# Fitting a nanobody to a MazF family transcriptional regulator

A binding site that mixes nonpolar and polar groups poses a problem of balance. Covering its hydrocarbon surfaces is favorable, but any charge or backbone amide buried with them loses its water and needs a new partner. The target here, a MazF family transcriptional regulator, presents such a site, with hydrophobic side chains on its strands and a mixture of aromatic, polar and charged groups in the neighboring loops.

Target sequence: MGKARLTDFTGAEIRPGVVIAYPTRQGNVVRNSEAVVLETLSDRSTGRVVPMLKVKPTGRDSGFISRKTLAVQSVAAKHVVVIADTNQGESK

Starting nanobody (VHH) sequence: QLQLVESGGGLVQAGGSLRLSCTASGSVSAMGWFRQGPGKEREFVAVIFIEVGAAYYVDSVKGRFTISRDNAKNTLYLQMNSLKSEDTAVYYCAAIREEDFYKKYWGKGTRVTVSS

Predicted complex (target, then binder):
Amino acid sequence: MGKARLTDFTGAEIRPGVVIAYPTRQGNVVRNSEAVVLETLSDRSTGRVVPMLKVKPTGRDSGFISRKTLAVQSVAAKHVVVIADTNQGESK
Amino acid sequence: QLQLVESGGGLVQAGGSLRLSCTASGSVSAMGWFRQGPGKEREFVAVIFIEVGAAYYVDSVKGRFTISRDNAKNTLYLQMNSLKSEDTAVYYCAAIREEDFYKKYWGKGTRVTVSS
């Protein structure tokens, strides 16, 4: 069994080096936070394979510069959209 | 077994507006729109992530298209304003279920033609 290629909603490959948007809640406001993917991970703690991403936030949230910590985070791959990198034609 | 049914396509003059609808037969975690123009590959247009309500758009439609959802009717909308001839395409609704987020479900598409 080979590993499936990890893709976002648009069909773009999620791999180290791409920039993604993911939703965050800041008080009553939902924003699209920007981050660079550092690595892809699998969380098997529940007995299922859950794709996770280790990411480094850029400090941008919906076009605003955030003063939040830019520490590395883990986020679920299911809610991200690739917004930058080479924009390869791997989407379907 | 998720079914997606689109409606609202048609012929519209450049600068005009059109509203597309897509009704899902079951629960979804994300819904969105793709389009395929003549001689082109299918491209992403917009997505809304249902739980958080966040939306993302391809740059070419930002400010002109608005994606929204009526949760009571399990229906996705795409309001398309300031339409241009390059918006001519078959528009496809797409969705992902929470339990099966590796599989994207597709509607049959609705045709939009923008005339000058």

Residues are numbered sequentially along each chain, without an antibody numbering scheme. All structures are models, and the binding effects estimated from them have not been tested by experiment. Each variant is compared with the parent sequence, meaning the best design up to that point.

In the starting model, binder residues Ala30, Phe34, Phe44, Val47, Ile96 and Lys104 gather around target Phe9. Binder Phe49, Val52 and Tyr56 cover a second patch, formed by target Pro23, His79, Val81 and Ile83. Binder Glu98 makes a salt bridge with target Lys78, while binder Phe101 and Tyr102 rest against target Pro51.

## The Phe9 pocket and the Pro51–Lys78 surface of the target

A94W is predicted to be harmful. Binder Ala94 only grazes target Phe9, and with tryptophan in its place the complex cannot be modeled with confidence. A light contact need not mean spare room: the indole ring probably crowds the binder side chains already surrounding Phe9.

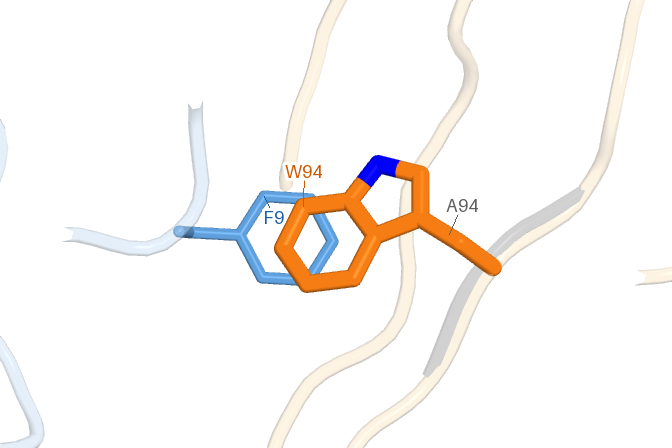
A94W is laid onto the parent's pose near target Phe9, with the old side chain gray, the new one orange and the target residue blue. Dashes in these pictures mark polar contacts in a single prediction; the text follows the consensus of the predictions, so the two can differ.

F101G is also expected to hurt. In the parent sequence, binder Phe101 lies against target Pro51 and Lys78, both of which offer methylene groups to an aromatic face. The glycine variant has no reliable binding arrangement, plausibly because it gives up this packing and makes the binder's loop more flexible.

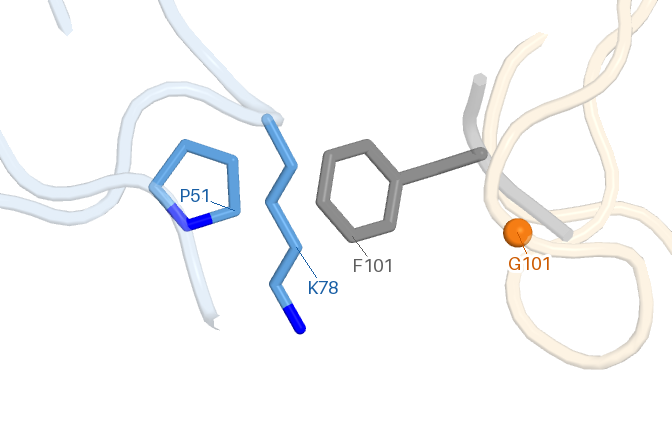
F101G is superimposed on the parent's pose beside target Pro51 and Lys78.

A94V is predicted to be harmless, leaving binding about the same. Valine packs against target Phe9, which alanine scarcely reaches, but the added contact brings no evident advantage. Position 94 appears to accept a modest increase in size, though not a tryptophan. The parent sequence keeps its alanine.

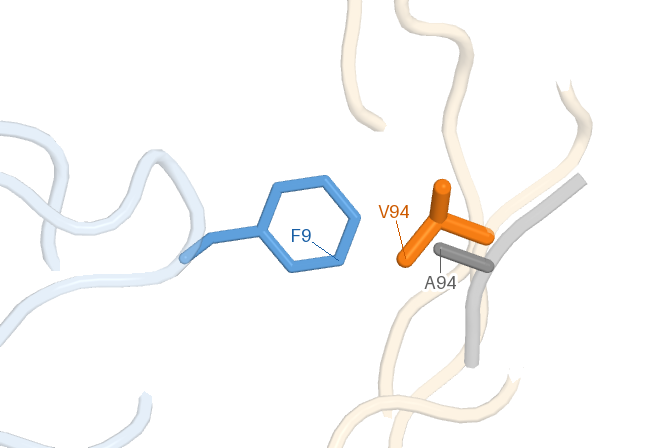
A94V is shown next to target Phe9.

The V47Y/F101W variant is predicted to bind more weakly. Binder Val47 normally touches target Phe9, and binder Phe101 covers target Pro51 and Lys78. With both enlarged, the nanobody's placement becomes uncertain. Either ring could be too bulky for its surroundings, but simultaneous changes cannot show which is responsible.

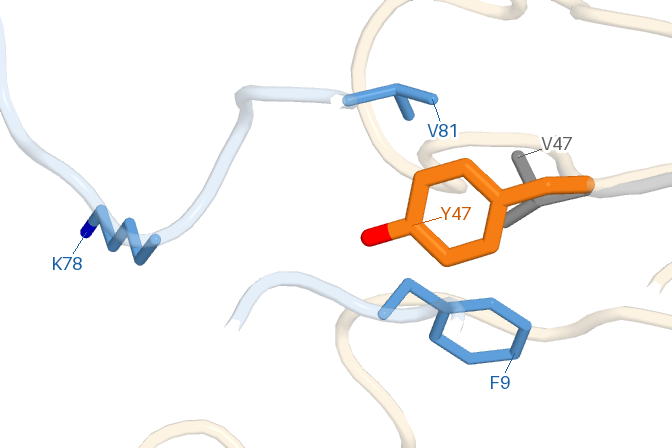
V47Y is overlaid on the parent's pose with target Phe9, Lys78 and Val81.

## The target's His79–Val81 patch and its surroundings

On its own, F49H is expected to hurt binding. Binder Phe49 spans target His79 and Val81, whereas no dependable contacts can be assigned to the histidine variant. Histidine retains a flat ring but is smaller and more polar, which suggests that this patch needs a hydrophobic cover as well as an aromatic shape.

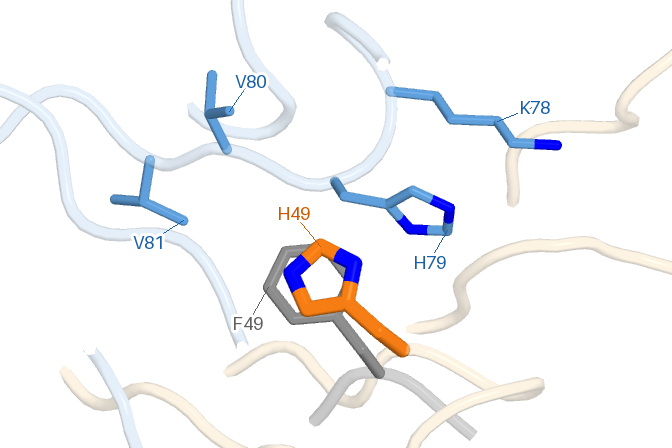
F49H appears with target Lys78, His79, Val80 and Val81.

Weaker binding is predicted for F101Y/K104V. Binder Lys104 both packs against target Phe9 and donates a hydrogen bond to its backbone, a bond that a valine side chain cannot make. Tyrosine at 101 meanwhile adds a hydroxyl to the ring facing target Pro51 and Lys78. Loss of the lysine is a reasonable explanation, although the model is uncertain and neither change is examined alone.

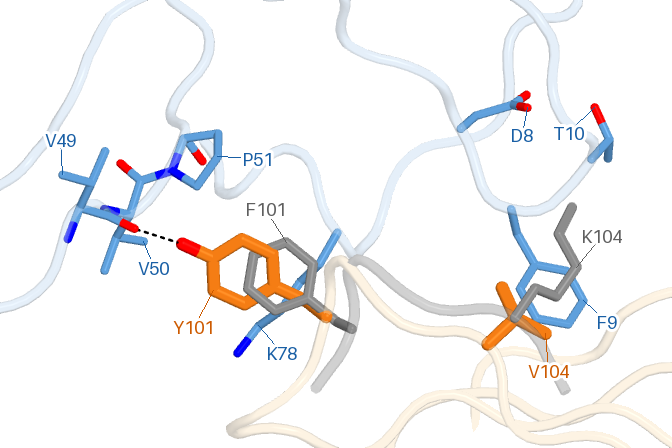
F101Y/K104V is shown among target residues including Asp8, Phe9, Thr10, Pro51 and Lys78.

F49Y/K104R is predicted to be harmful. Tyrosine brings a hydroxyl to the ring that covers target His79 and Val81, and arginine replaces the amine bonded to the backbone of target Phe9 with a broad guanidinium group. No convincing complex results. Both changes are conservative, so at least one of these positions seems sensitive to fine differences in shape or polarity.

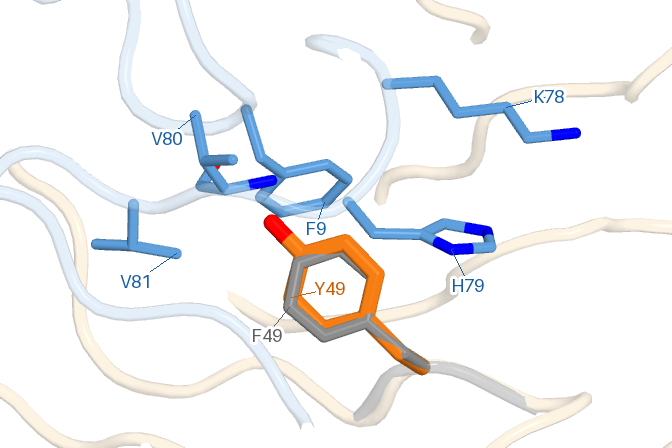
F49Y is placed on the parent's pose, with target Phe9 and Lys78 through Val81 drawn.

The pair G32I/F49Q is expected to hurt. Binder Gly32 lies just within reach of target Phe9, so isoleucine adds a branched side chain where there may be little space. Glutamine puts a polar amide in place of the ring over target His79 and Val81. The variant has no well-defined position on the target, and either crowding or lost packing could be the cause.

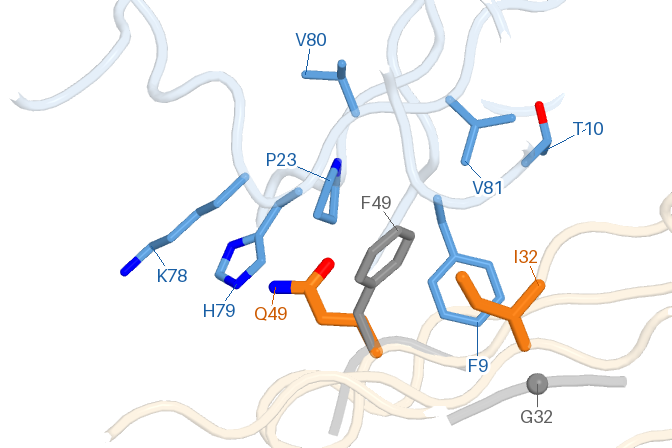
G32I/F49Q is laid onto the parent's pose near target residues including Phe9, Pro23, His79 and Val81.

With G32T/F49I, the nanobody is again predicted to bind more weakly. Position 49 remains hydrophobic, and the side chain added near target Phe9 is smaller than in the previous variant, yet the binding geometry is still unresolved. Isoleucine may be a poor substitute for a flat ring against target His79 and Val81, or binder position 32 may have no room even for threonine.

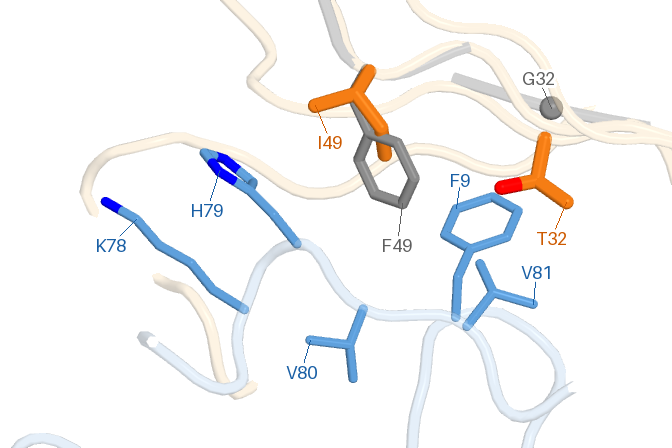
G32T/F49I is superimposed on the parent's pose with target Phe9 and Lys78 through Val81.

F49S/A54Y is predicted to be harmful as well. It removes the ring that covers target His79 and Val81 and adds one at binder position 54, where alanine lightly brushes target Pro23, Val30 and Asn32. The model is too uncertain to locate the new ring. The tyrosine apparently fails to make up for the missing phenylalanine and may itself be an obstacle.

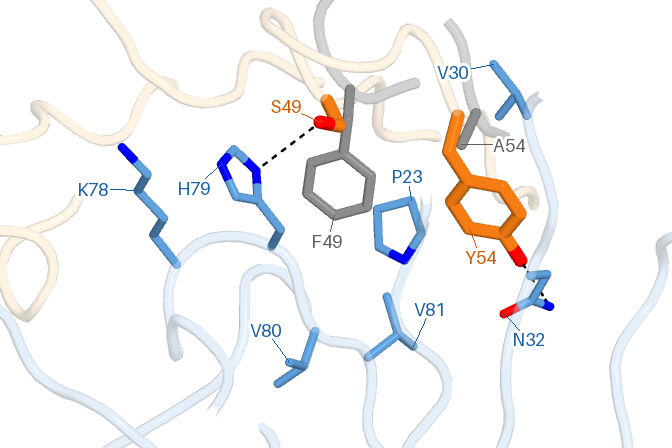
F49S/A54Y is shown with target Pro23, Val30, Asn32 and Lys78 through Val81.

Combining changes as F49Y/Y102A is expected to hurt. Alanine removes the binder ring that rests on target Pro51, while tyrosine again adds a hydroxyl near target His79 and Val81, and no trustworthy complex emerges. Both variants containing F49Y fare worse, which casts suspicion on the hydroxyl, but each carries a second change that could account for the result.

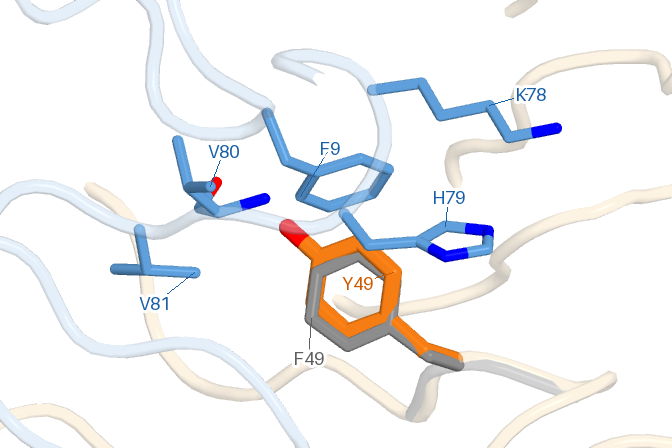
F49Y is overlaid on the parent's pose alongside target Phe9, Lys78, His79, Val80 and Val81.

The F49D/A94W variant is predicted to bind more weakly, and its docking is uncertain. Aspartate replaces the ring on target His79 and Val81 with a carboxylate, which would be costly to bury. However, tryptophan at binder position 94, beside target Phe9, is already unfavorable alone, so the aspartate's share cannot be judged. The starting design remains the parent sequence.

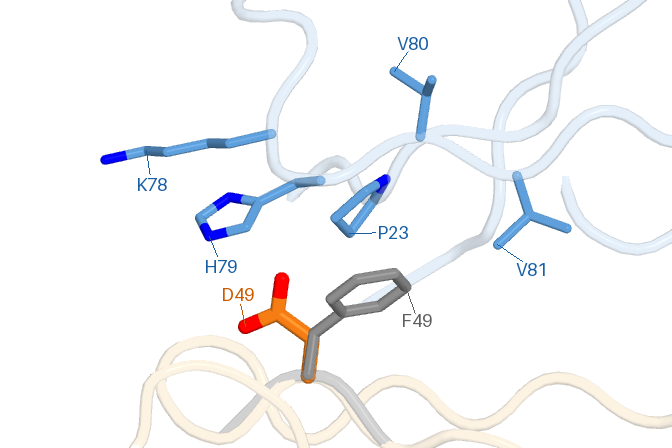
F49D is placed on the parent's pose near target Pro23 and Lys78 through Val81.

## The target's strand surface and its rim

A54S is predicted to be very helpful. Like alanine, binder Ser54 makes only glancing contact with target Pro23, Val30 and Asn32. Nearby, binder Val52 gains packing against target His79. A small hydroxyl-bearing side chain may suit this partly polar rim or favor a slightly different loop conformation, but the contacts do not fully explain so large an effect. A54S is carried forward in the new parent sequence.

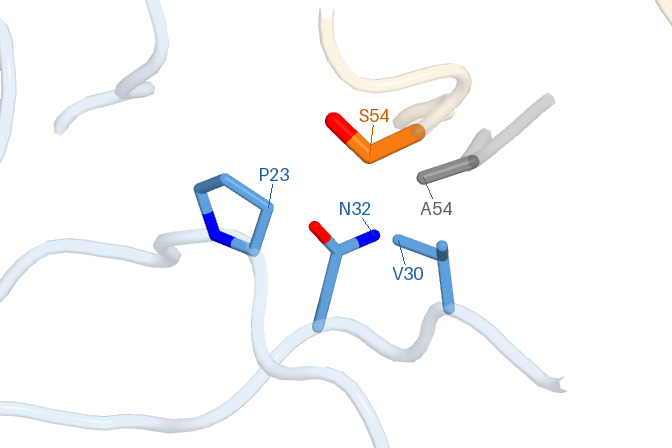
A54S is shown facing target Pro23, Val30 and Asn32.

E51Y/Y56M is expected to hurt considerably. In the new parent sequence, binder Tyr56 lies across target Ala21, Val81 and Ile83, while binder Glu51 only skims target His79. The variant cannot be placed reliably. Flexible methionine may cover the nonpolar strand surface less well than a rigid ring does, though exchanging the glutamate for a bulky aromatic could also matter.

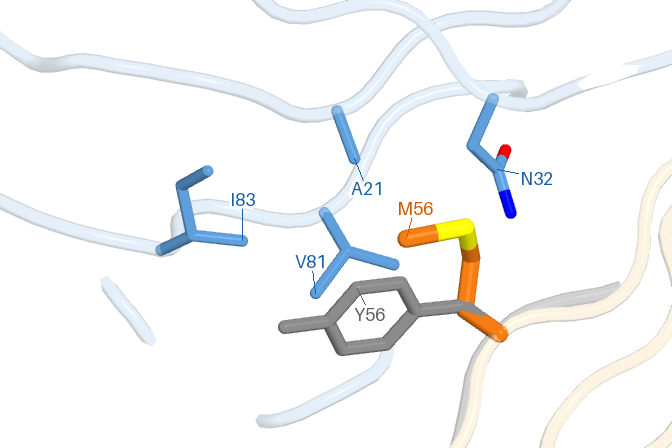
Y56M is laid onto the parent's pose over target Ala21, Asn32, Val81 and Ile83.

Much weaker binding is predicted for E51S/D100S. Binder Glu51 has only its marginal contact with target His79, and binder Asp100 has no consistent target partner, so direct contacts do not explain why a credible complex is lost. The two carboxylates might support the binder's loop conformations or complement positive charge on the target. Both variants lacking Glu51 fare poorly, but neither isolates its role.

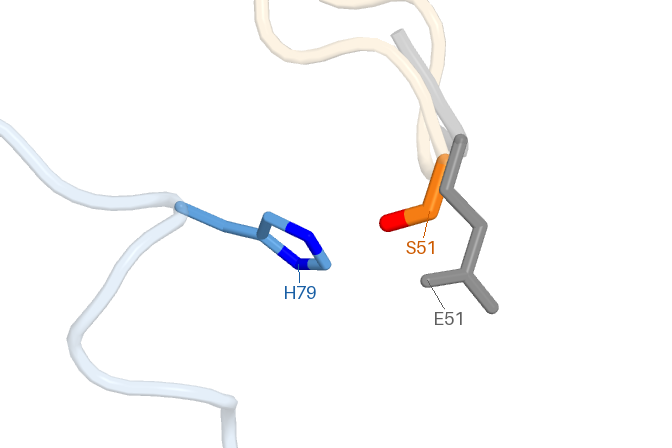
E51S is superimposed on the parent's pose beside target His79.

## The target's amino-terminal loop and the binder's CDR3

The I96V/Y102E variant is predicted to bind more tightly. Both changes lie in the binder's third complementarity-determining region (CDR3). Val96, one carbon smaller than isoleucine, preserves the packing on target Phe9. Binder Tyr102, which touches target Pro51 in the starting model, has no persistent contact in the Ser54 parent sequence. Its replacement, Glu102, packs against target Leu6 and hydrogen bonds to both the backbone and the side chain of target Thr7. Binder Phe101 also gains contact with target Leu6 and Ala77.

Glutamate suits such a loop because its methylene groups can lie against a leucine while its carboxylate accepts hydrogen bonds. These interactions offer a plausible reason for the gain, but the result belongs to the pair, and both changes enter the parent sequence.

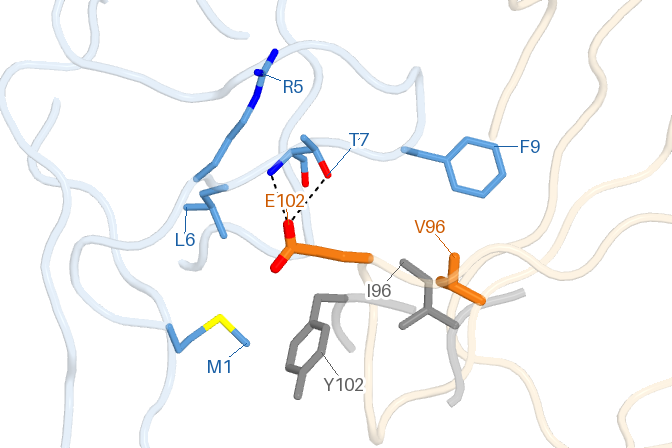
I96V/Y102E is shown with target Met1, Arg5, Leu6, Thr7 and Phe9.

K103I is predicted to be very harmful. Binder Lys103 makes no lasting contact with the target, yet the isoleucine variant has no clear mode of binding. The contacts offer no explanation. One possibility is that a hydrophobic, β-branched residue disturbs the loop that presents binder Phe101, Glu102 and Lys104. The lysine is retained.

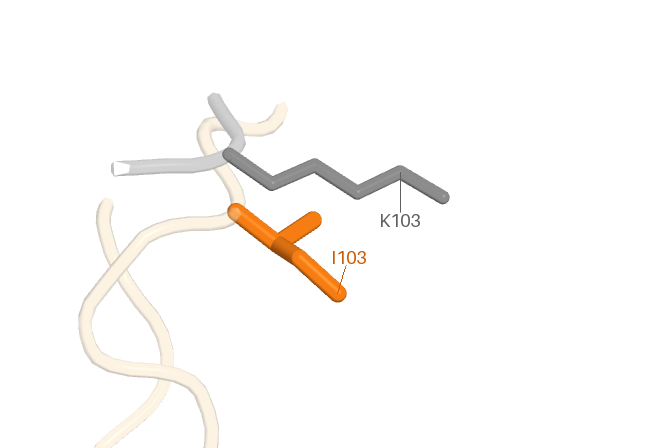
K103I is shown with no target residue close enough to be drawn.

## The interface as a whole

The best design of the series carries A54S/I96V/Y102E and is predicted to bind much more tightly than the starting nanobody, although its interface is modeled with only moderate confidence.

Final sequence: QLQLVESGGGLVQAGGSLRLSCTASGSVSAMGWFRQGPGKEREFVAVIFIEVGSAYYVDSVKGRFTISRDNAKNTLYLQMNSLKSEDTAVYYCAAVREEDFEKKYWGKGTRVTVSS

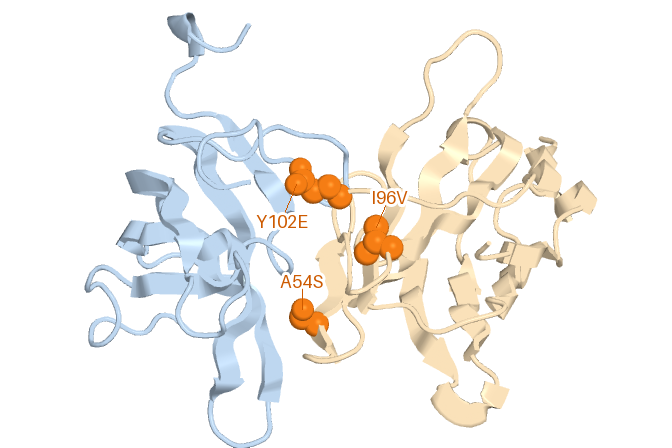
The whole final complex is shown with the target pale blue, the binder pale orange and the side chains that differ from the start as orange spheres.

The predictions favor a binder that surrounds target Phe9 with a close-fitting, largely nonpolar pocket. Binder Ala30, Phe34, Phe44, Val47 and Val96 line it, with the two phenylalanines also covering target Thr10, and binder Lys104 adds packing and a hydrogen bond to the Phe9 backbone. Binder position 94 accepts alanine or valine.

Beyond the pocket, the favored design uses aromatic rings. Binder Phe49 covers target His79 and Val81, binder Tyr56 covers target Ala21, Val81 and Ile83, and binder Phe101 meets target Leu6, Pro51, Ala77 and Lys78. Binder Val52 adds aliphatic packing on target Pro23 and His79. Polar groups complete the fit: binder Glu98 pairs with target Lys78, binder Glu102 bonds to target Thr7, and the backbone of binder Ala55 bonds to target Asn32. The small, polar serine at binder position 54 gives the clearest predicted benefit of any single change.

The predictions argue against tryptophan at binder position 94, histidine at 49, glycine at 101 and isoleucine at 103. Less directly, because the evidence comes from paired changes, they discourage other replacements of Phe49 or Phe101, added bulk at 32, 47 or 54, and the loss of Tyr56 or Lys104. They also favor keeping the charged binder residues Glu51, Asp100 and Lys103, even though these make little or no contact with the target.